Designing a minibinder against an McjB C-terminal domain protein

The target is the microcin J25-processing protein McjB C-terminal domain-containing protein from Eubacteriales.

Target sequence, possibly a single domain of that protein: MKKLSLLIRKIKTFFKIDFESKVMFCKAFILCGFYRFIILNISFSKVKKLLGEKGKESDFKIDIEHYKIVKEVGFIVKLASSHTPWESKCLVQAMTAQKILKDKGIKTTLYLGVAKERNNMVAHSWLRYGQMFVTGGNGDLNYTRVGCFAK

Starting binder, 68 residues: LLEELQKMKLFRLGEDLIRVAKEFAAVKEKNKGKPKSKREIELERELDIAENRFFNLARAMGSKYGPF

Predicted starting complex, target first:
Amino acid sequence: MKKLSLLIRKIKTFFKIDFESKVMFCKAFILCGFYRFIILNISFSKVKKLLGEKGKESDFKIDIEHYKIVKEVGFIVKLASSHTPWESKCLVQAMTAQKILKDKGIKTTLYLGVAKERNNMVAHSWLRYGQMFVTGGNGDLNYTRVGCFAK
Amino acid sequence: LLEELQKMKLFRLGEDLIRVAKEFAAVKEKNKGKPKSKREIELERELDIAENRFFNLARAMGSKYGPF
Repeated sequence: MKKLSLLIRKIKTFFKIDFESKVMFCKAFILCGFYRFIILNISFSKVKKLLGEKGKESDFKIDIEHYKIVKEVGFIVKLASSHTPWESKCLVQAMTAQKILKDKGIKTTLYLGVAKERNNMVAHSWLRYGQMFVTGGNGDLNYTRVGCFAK
Repeated sequence: LLEELQKMKLFRLGEDLIRVAKEFAAVKEKNKGKPKSKREIELERELDIAENRFFNLARAMGSKYGPF
């Protein structure tokens, strides 16, 4: 009963979303699966080649024409990643948003960071456009930056 | 037991990765606006190796430890 009610609500929400946002959601959903498959099956040395130019950073200036679309991409990628039947964590989200923005001619920087968390080492990835964080938030707050890639 | 050994290895790889990353960033900033030094090129290679070792192991250990 609760599953049917939730399904009906999701169907109603889908009809309310405009067509272009629906297309972007579907693209993000599929890309999350594609990048998940790649990062699980391809060595990290080869995965890094997909992230862009190592050691380079994209411009920090924000183009007013890009501001709205960049925010929408970040929101839609996060929304799609929460609905995939597989894990779509920060690297998958960052790569997905990066691809969508690159297809729109918008350059970004993908970061990798590492932190000590009690007795564990943990990693994070985030995506930046200008001075905005598209996915993953501002990772510099909690992580030591170990890599950056501009594309 | 196996998980604990992998955690210890990941911790050491992470410490090494952080150390190399900080040293590389310091050398890169010192050389800003100049040609890359021999040390900067060496650290760039060391950083790449350390990244591969850490993230390959983190992926094998699961999503809790990696950004995957």

All structures and binding effects here are computed rather than measured, so they may be mistaken.

1. Can we order the binder with E to W at position 51 without worrying about losing binding? Yes, binding is predicted to hold steady. In the binder's second helix, E51 forms salt bridges with the target's K48 and K54. Tryptophan gives these up to lie against the target's F44, L112 and V146, and the binder's D48 and N52 lose hydrogen bonds to target K48. The new hydrophobic contact seems only to repay the polar losses, so the starting design remains the incumbent, our best so far.

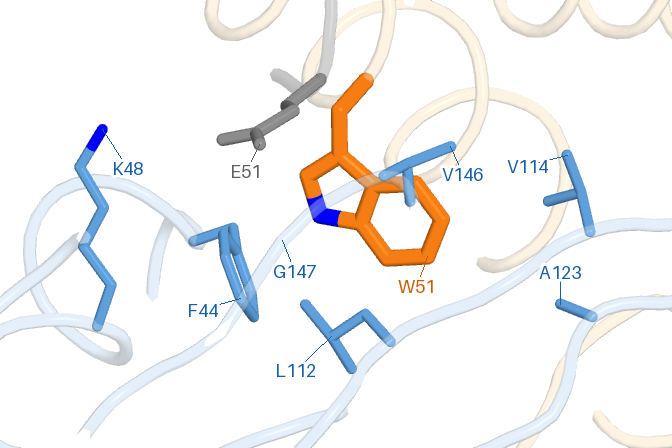
E to W at position 51 near target F44, K48, L112 and V146, with the old side chain gray, the new one orange and target residues blue. Each close-up shows one of several predicted models, with close polar atoms joined by dashes; the text follows the consensus of the predictions, so the two can differ.

2. Does the variant with L to I at position 47 and Y to F at position 65 hold the target more tightly? Seemingly not; its predicted grip stays similar. Either residue at 47 only grazes the target's V146, with isoleucine also brushing its K54, and either ring at loop position 65 skims the target from N120 to A123. Conservative changes at such marginal contacts probably have little to offer.

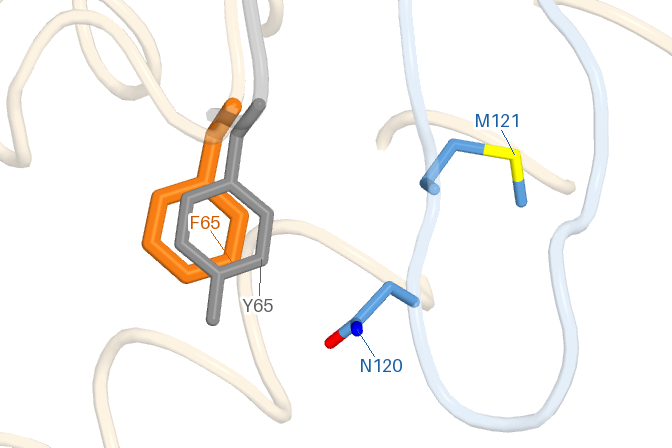
Y to F at position 65, beside the target's N120 and M121.

3. Is L to P at position 17, with N to D at position 52, a gain-of-affinity combination? No, it reduces predicted affinity. L17, in the binder's first helix, rests on the target's V146, which proline hardly reaches, while D52 turns a hydrogen bond with target K48 into a salt bridge. The binder's E51 also loses its bridge to target K54. Proline lacks the backbone NH that a helix relies on, making it the likelier culprit, though this step alone cannot separate the mutations.

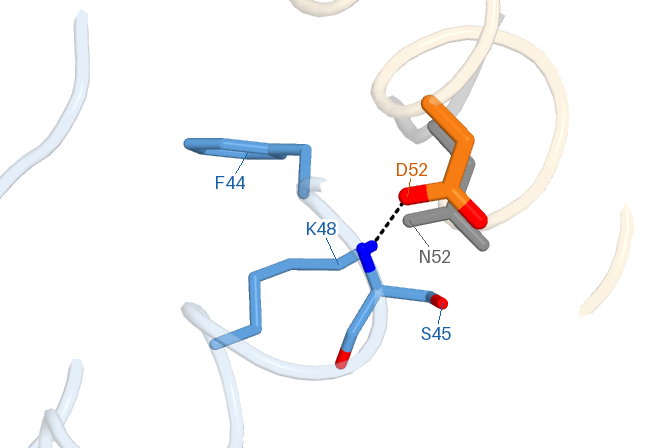
N to D at position 52, with the target's F44, S45 and K48.

4. Does F to M at position 55 disrupt association with the target? No, modelled association is unaffected. From the second helix, the binder's F55 nestles against the target's F44, L112 and A123, whereas methionine keeps only F44. A flexible hydrophobic side chain apparently suffices, although the contacts do not explain why the loss costs so little.

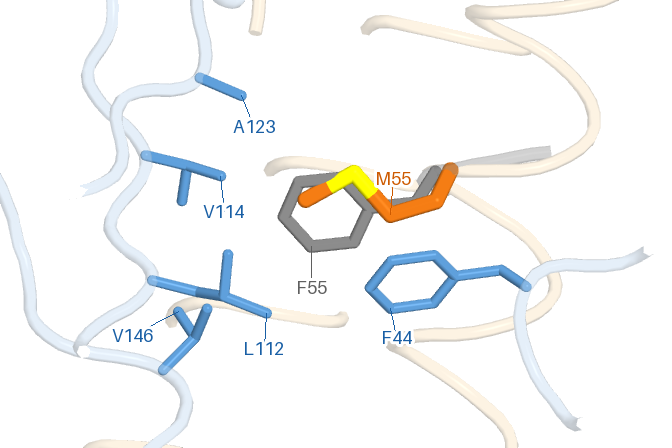
F to M at position 55, among the target's F44, L112 and A123.

5. Is N to D at position 52, on its own, an improvement over the incumbent? No, predicted binding is on par. Aspartate still sits against the target's S45 and replaces the hydrogen bond to its K48 with a salt bridge, perhaps gaining little because water competes for the charges. This result points to proline as the trouble in step 3.

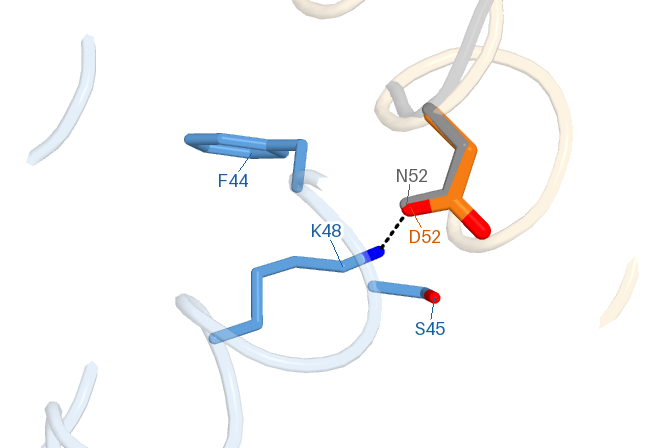
N to D at position 52, facing the target's S45 and K48.

6. Assuming the variant with D to E at position 48 were built, would it beat the incumbent at binding? Probably not; the prediction has them even. The longer acid in the second helix keeps the salt bridges to the target's K48 and K54, though its backbone no longer hydrogen-bonds to the former. Lysines are flexible and can plausibly meet either length.

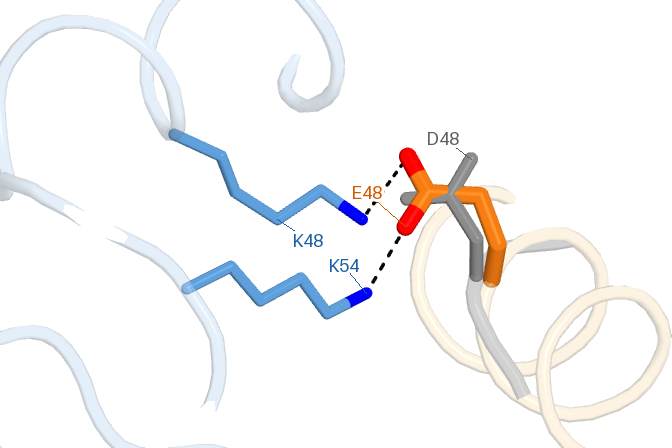
D to E at position 48, near the target's K48 and K54.

7. Can we order F to Y at position 11, together with N to D at position 52, without fearing for binding? Yes, it is expected to stay level. Like phenylalanine, tyrosine reaches from the first helix to the target's K116, N119, N120 and M121, so its hydroxyl seems to add little. The binder's D52 again pairs with target K48, and its E15 slips off target M121 with no evident net cost.

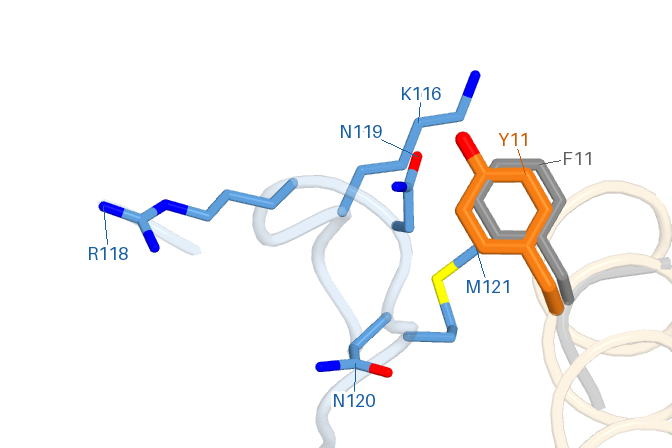
F to Y at position 11, against the target's K116, N119, N120 and M121.

8. Does the variant with G to F at position 14 and L to F at position 47 hold on more tightly? Seemingly not; its predicted grip loosens greatly. G14, in the binder's first helix, scarcely meets the target's M121. The new ring there presses on target V114, A115, K116 and M121, while the ring at 47 lies on target K54 and V146. Yet the binder's E15 loses its packing and salt bridge with target K116, and its F11 leaves target N120. Added bulk may be displacing better interactions than it creates.

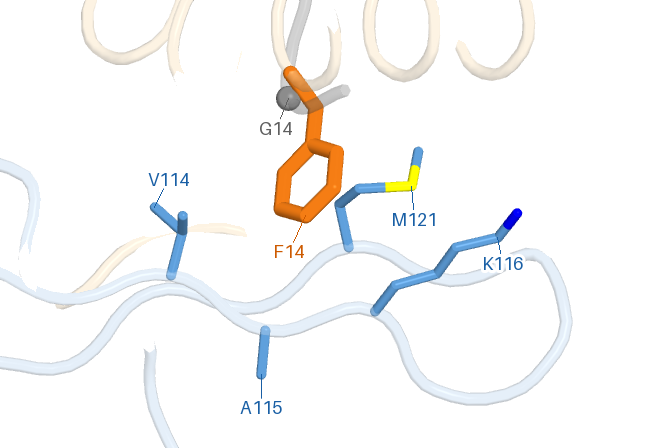
G to F at position 14, with the target's V114, A115, K116 and M121.

9. Does G to F at position 14, paired with K to T at position 22, bring a gain in affinity? No, computed affinity falls. The binder's F14 makes the same contacts as before, with the same losses at its F11 and E15. Farther along that helix, threonine gives up lysine's contact with the target's T144. The recurring pattern suggests that position 14 has little room for a ring, although that mutation is never tested alone.

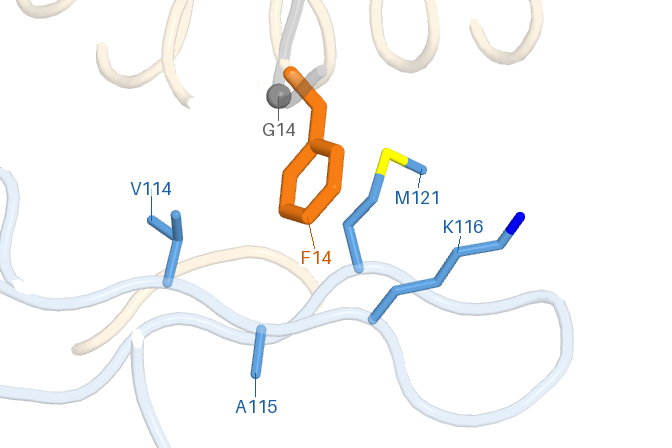
G to F at position 14, beside target residues V114 to K116 and M121.

10. Do F to Y at position 11 and K to R at position 28 disrupt association? No, it is predicted to be unaffected. Tyrosine keeps the ring's usual neighbours, and the binder's E15 again leaves target M121. In the first helix, the binder's K28 donates a hydrogen bond to the backbone of target G55, which arginine merely brushes. That bond appears dispensable here.

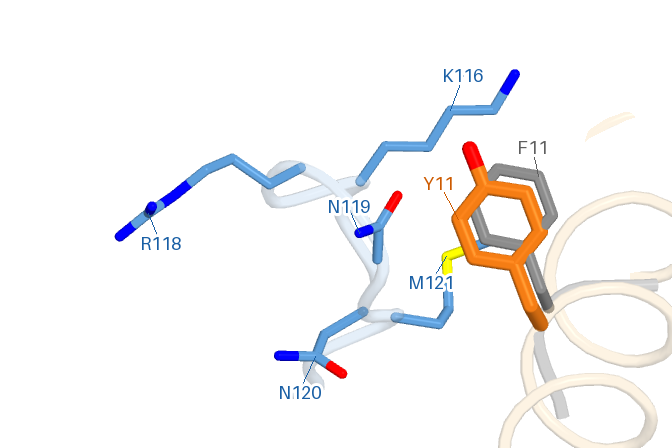
F to Y at position 11, alongside the target's K116 and R118 to M121.

11. Is K to L at position 7 an improvement over the incumbent? No, the two are on par in modelled binding. Lysine and leucine alike make only glancing contact with the target's N120. This part of the first helix probably lies too far out for charge or hydrophobicity to matter much.

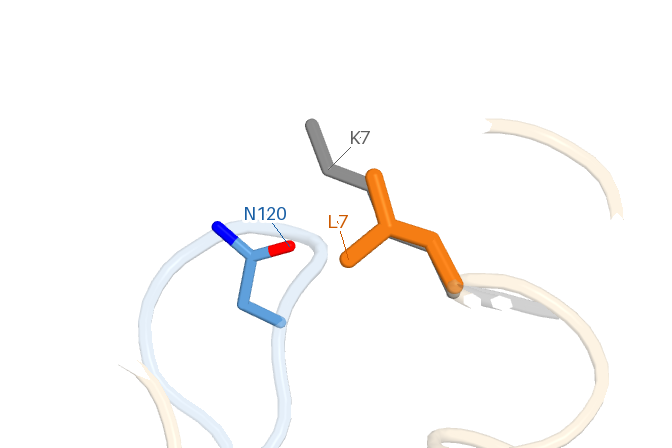
K to L at position 7, near the target's N120.

12. If we built the variant with L to A at position 47, would it outbind the incumbent? Probably not; they are expected to be even. Leucine only skims the target's V146, and alanine has no lasting contact at all. Together with the isoleucine in step 2, this suggests that the side chain contributes little. The starting design is still the incumbent.

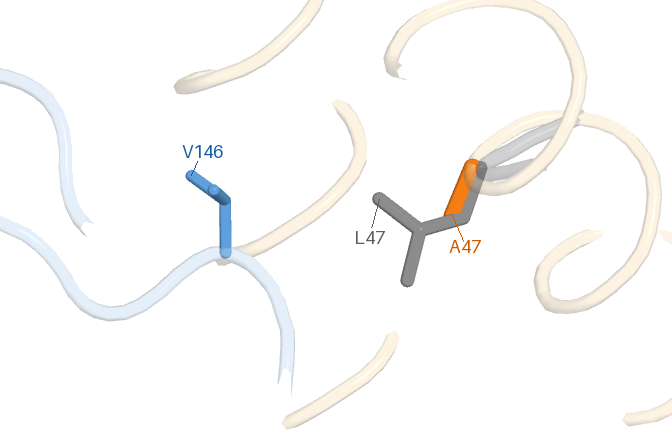
L to A at position 47, near the target's V146.

13. Can we order E to Q at position 51 with F to W at position 68 without worrying about losing binding? Yes, binding is predicted to improve. Glutamine trades the salt bridges with target K48 and K54 for hydrogen bonds to target K48 and the backbone of target V146. At the binder's C terminus, tryptophan retains the backbone hydrogen bond to the target's R36 and the contacts with its I39 and L91. It adds packing against target L40 and a backbone-to-backbone bond with target K89. Either mutation could be responsible, and both carry forward in the new incumbent.

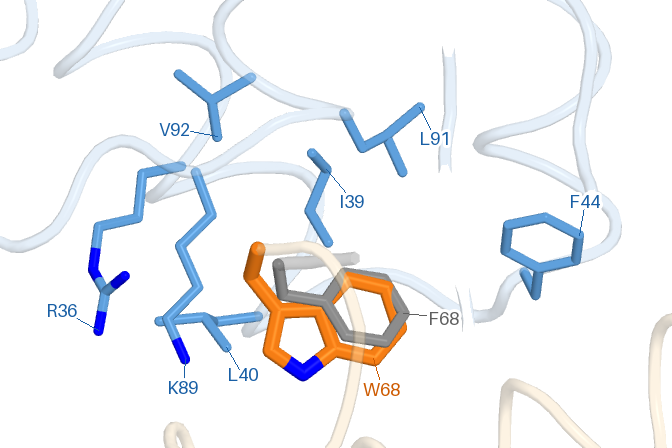
F to W at position 68, among the target's R36, I39, L40, K89 and L91.

14. Does the new incumbent hold on more tightly with Q to W at position 51? Seemingly not; its modelled grip loosens. Tryptophan covers the target's F44, K48, L112 and V146 but forfeits glutamine's hydrogen bonds. The binder's D48 also loses its backbone bond to target K48, and its W68 exchanges target L91 for target F44. Tryptophan matches glutamate in step 1 yet trails glutamine here, which suggests that glutamine's hydrogen bonds are valuable, though position 68 differs between the comparisons.

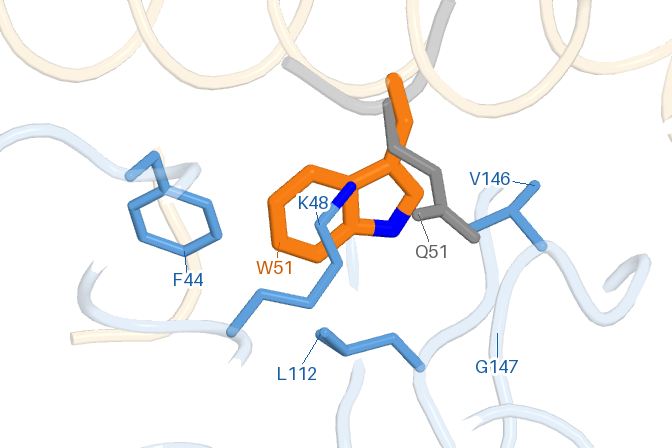
Q to W at position 51, with the target's F44, K48, L112 and V146.

15. Is W to L at position 68 a gain-of-affinity mutation? No, predicted affinity is essentially unchanged. Leucine keeps only the contact with the target's L91, letting go of its R36, I39, L40 and K89. Gains elsewhere may compensate: the binder's S63 backbone bonds to target K89, its N52 bonds to the backbone of target S45, and its F55 reaches target V146. This tolerance hints that glutamine matters more in step 13. The incumbent keeps W68.

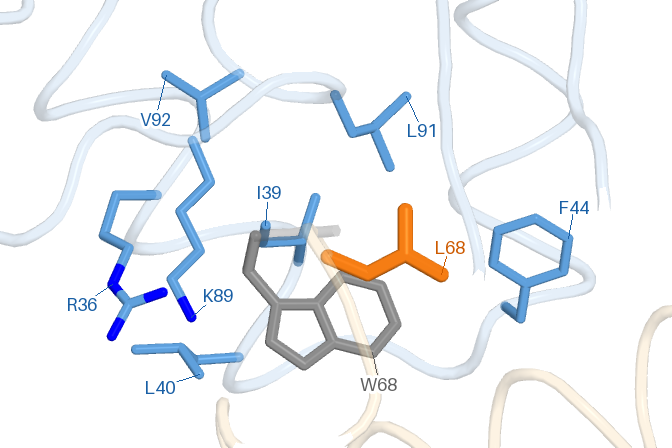
W to L at position 68, near the target's R36, I39, L40, K89 and L91.

16. Does F to A at position 11 disrupt association with the target? No, computed association is about the same. The ring lies across the target's K116, N119, N120 and M121, while alanine just grazes the last of these. The contacts do not explain this tolerance, and they warn us that a broad contact need not be an important one. The incumbent keeps F11.

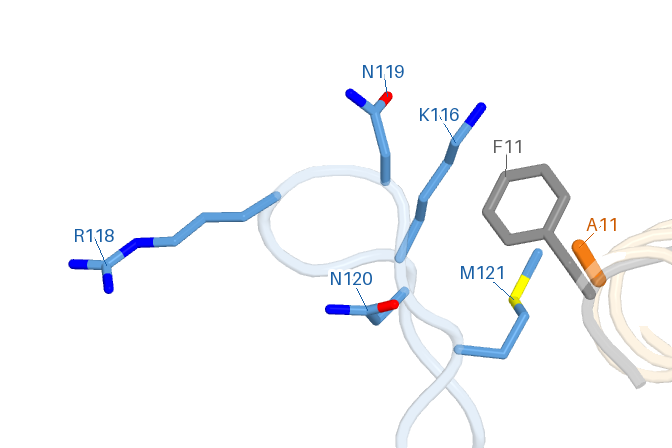
F to A at position 11, beside the target's K116, N119, N120 and M121.

17. Is L to S at position 1 an improvement over the incumbent? Yes, it is predicted to bind better, and it becomes the incumbent. Neither residue at the binder's N terminus makes lasting contact with the target. Elsewhere, the binder's N52 gains a hydrogen bond to the backbone of target S45, but that bond also appears in step 15 without a net benefit. Serine may suit a loose chain end better than leucine does, but the contacts leave the cause unsettled.

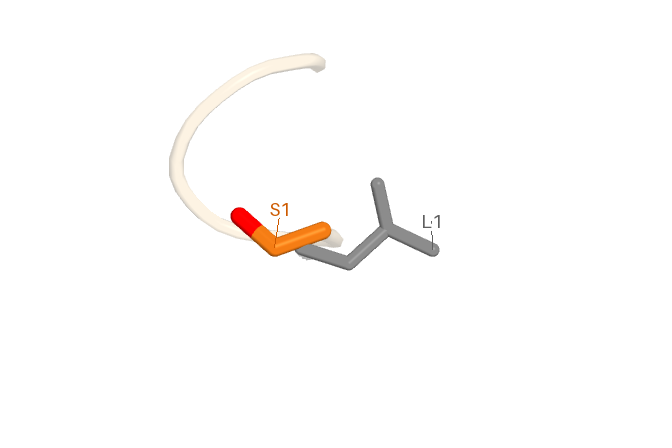
L to S at position 1, with no target residue close enough to be drawn.

The best design therefore carries L to S at position 1, E to Q at position 51 and F to W at position 68. It is predicted to bind far better than the starting design, and its interface is modelled with confidence.

Final sequence: SLEELQKMKLFRLGEDLIRVAKEFAAVKEKNKGKPKSKREIELERELDIAQNRFFNLARAMGSKYGPW

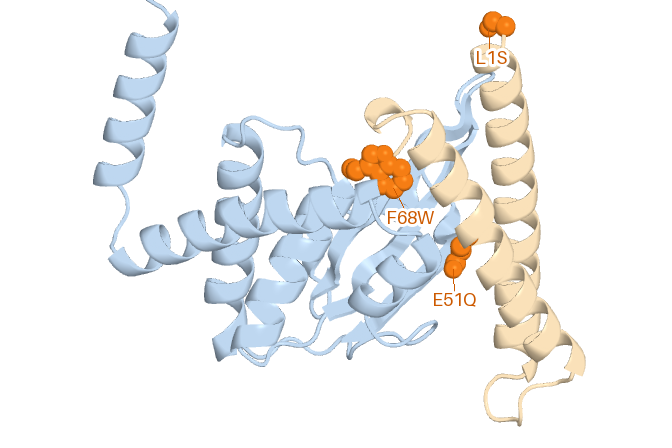
The whole final complex, with the target pale blue, the binder pale orange and the side chains that differ from the start as orange spheres.

What, then, does this target want from a binder? The predicted interface has a hydrophobic centre, where the binder's L17, I18, A21, F54 and F55 cover the target's F44, L112, V114, M121, A123 and V146. Methionine also serves at 55, while positions 18, 21 and 54 are untested. Beside that centre, the predictions favor polar partners for the target's K48 and K54: either acid at binder position 48, asparagine or aspartate at 52, and apparently glutamine at 51, which also reaches the target's backbone.

In the binder's tail, the favored design keeps P67 bonded to the backbone of target C90 and L91, followed by a hydrophobic residue, with tryptophan and leucine faring alike. The predictions also prefer serine to leucine at position 1, for uncertain reasons, and tolerate alanine at 11 and 47. They argue against tryptophan in place of glutamine at 51 and, on the evidence of paired mutations, against proline at 17 and a bulky ring at 14, where glycine seems to leave room for the binder's E15 to pair with the target's K116.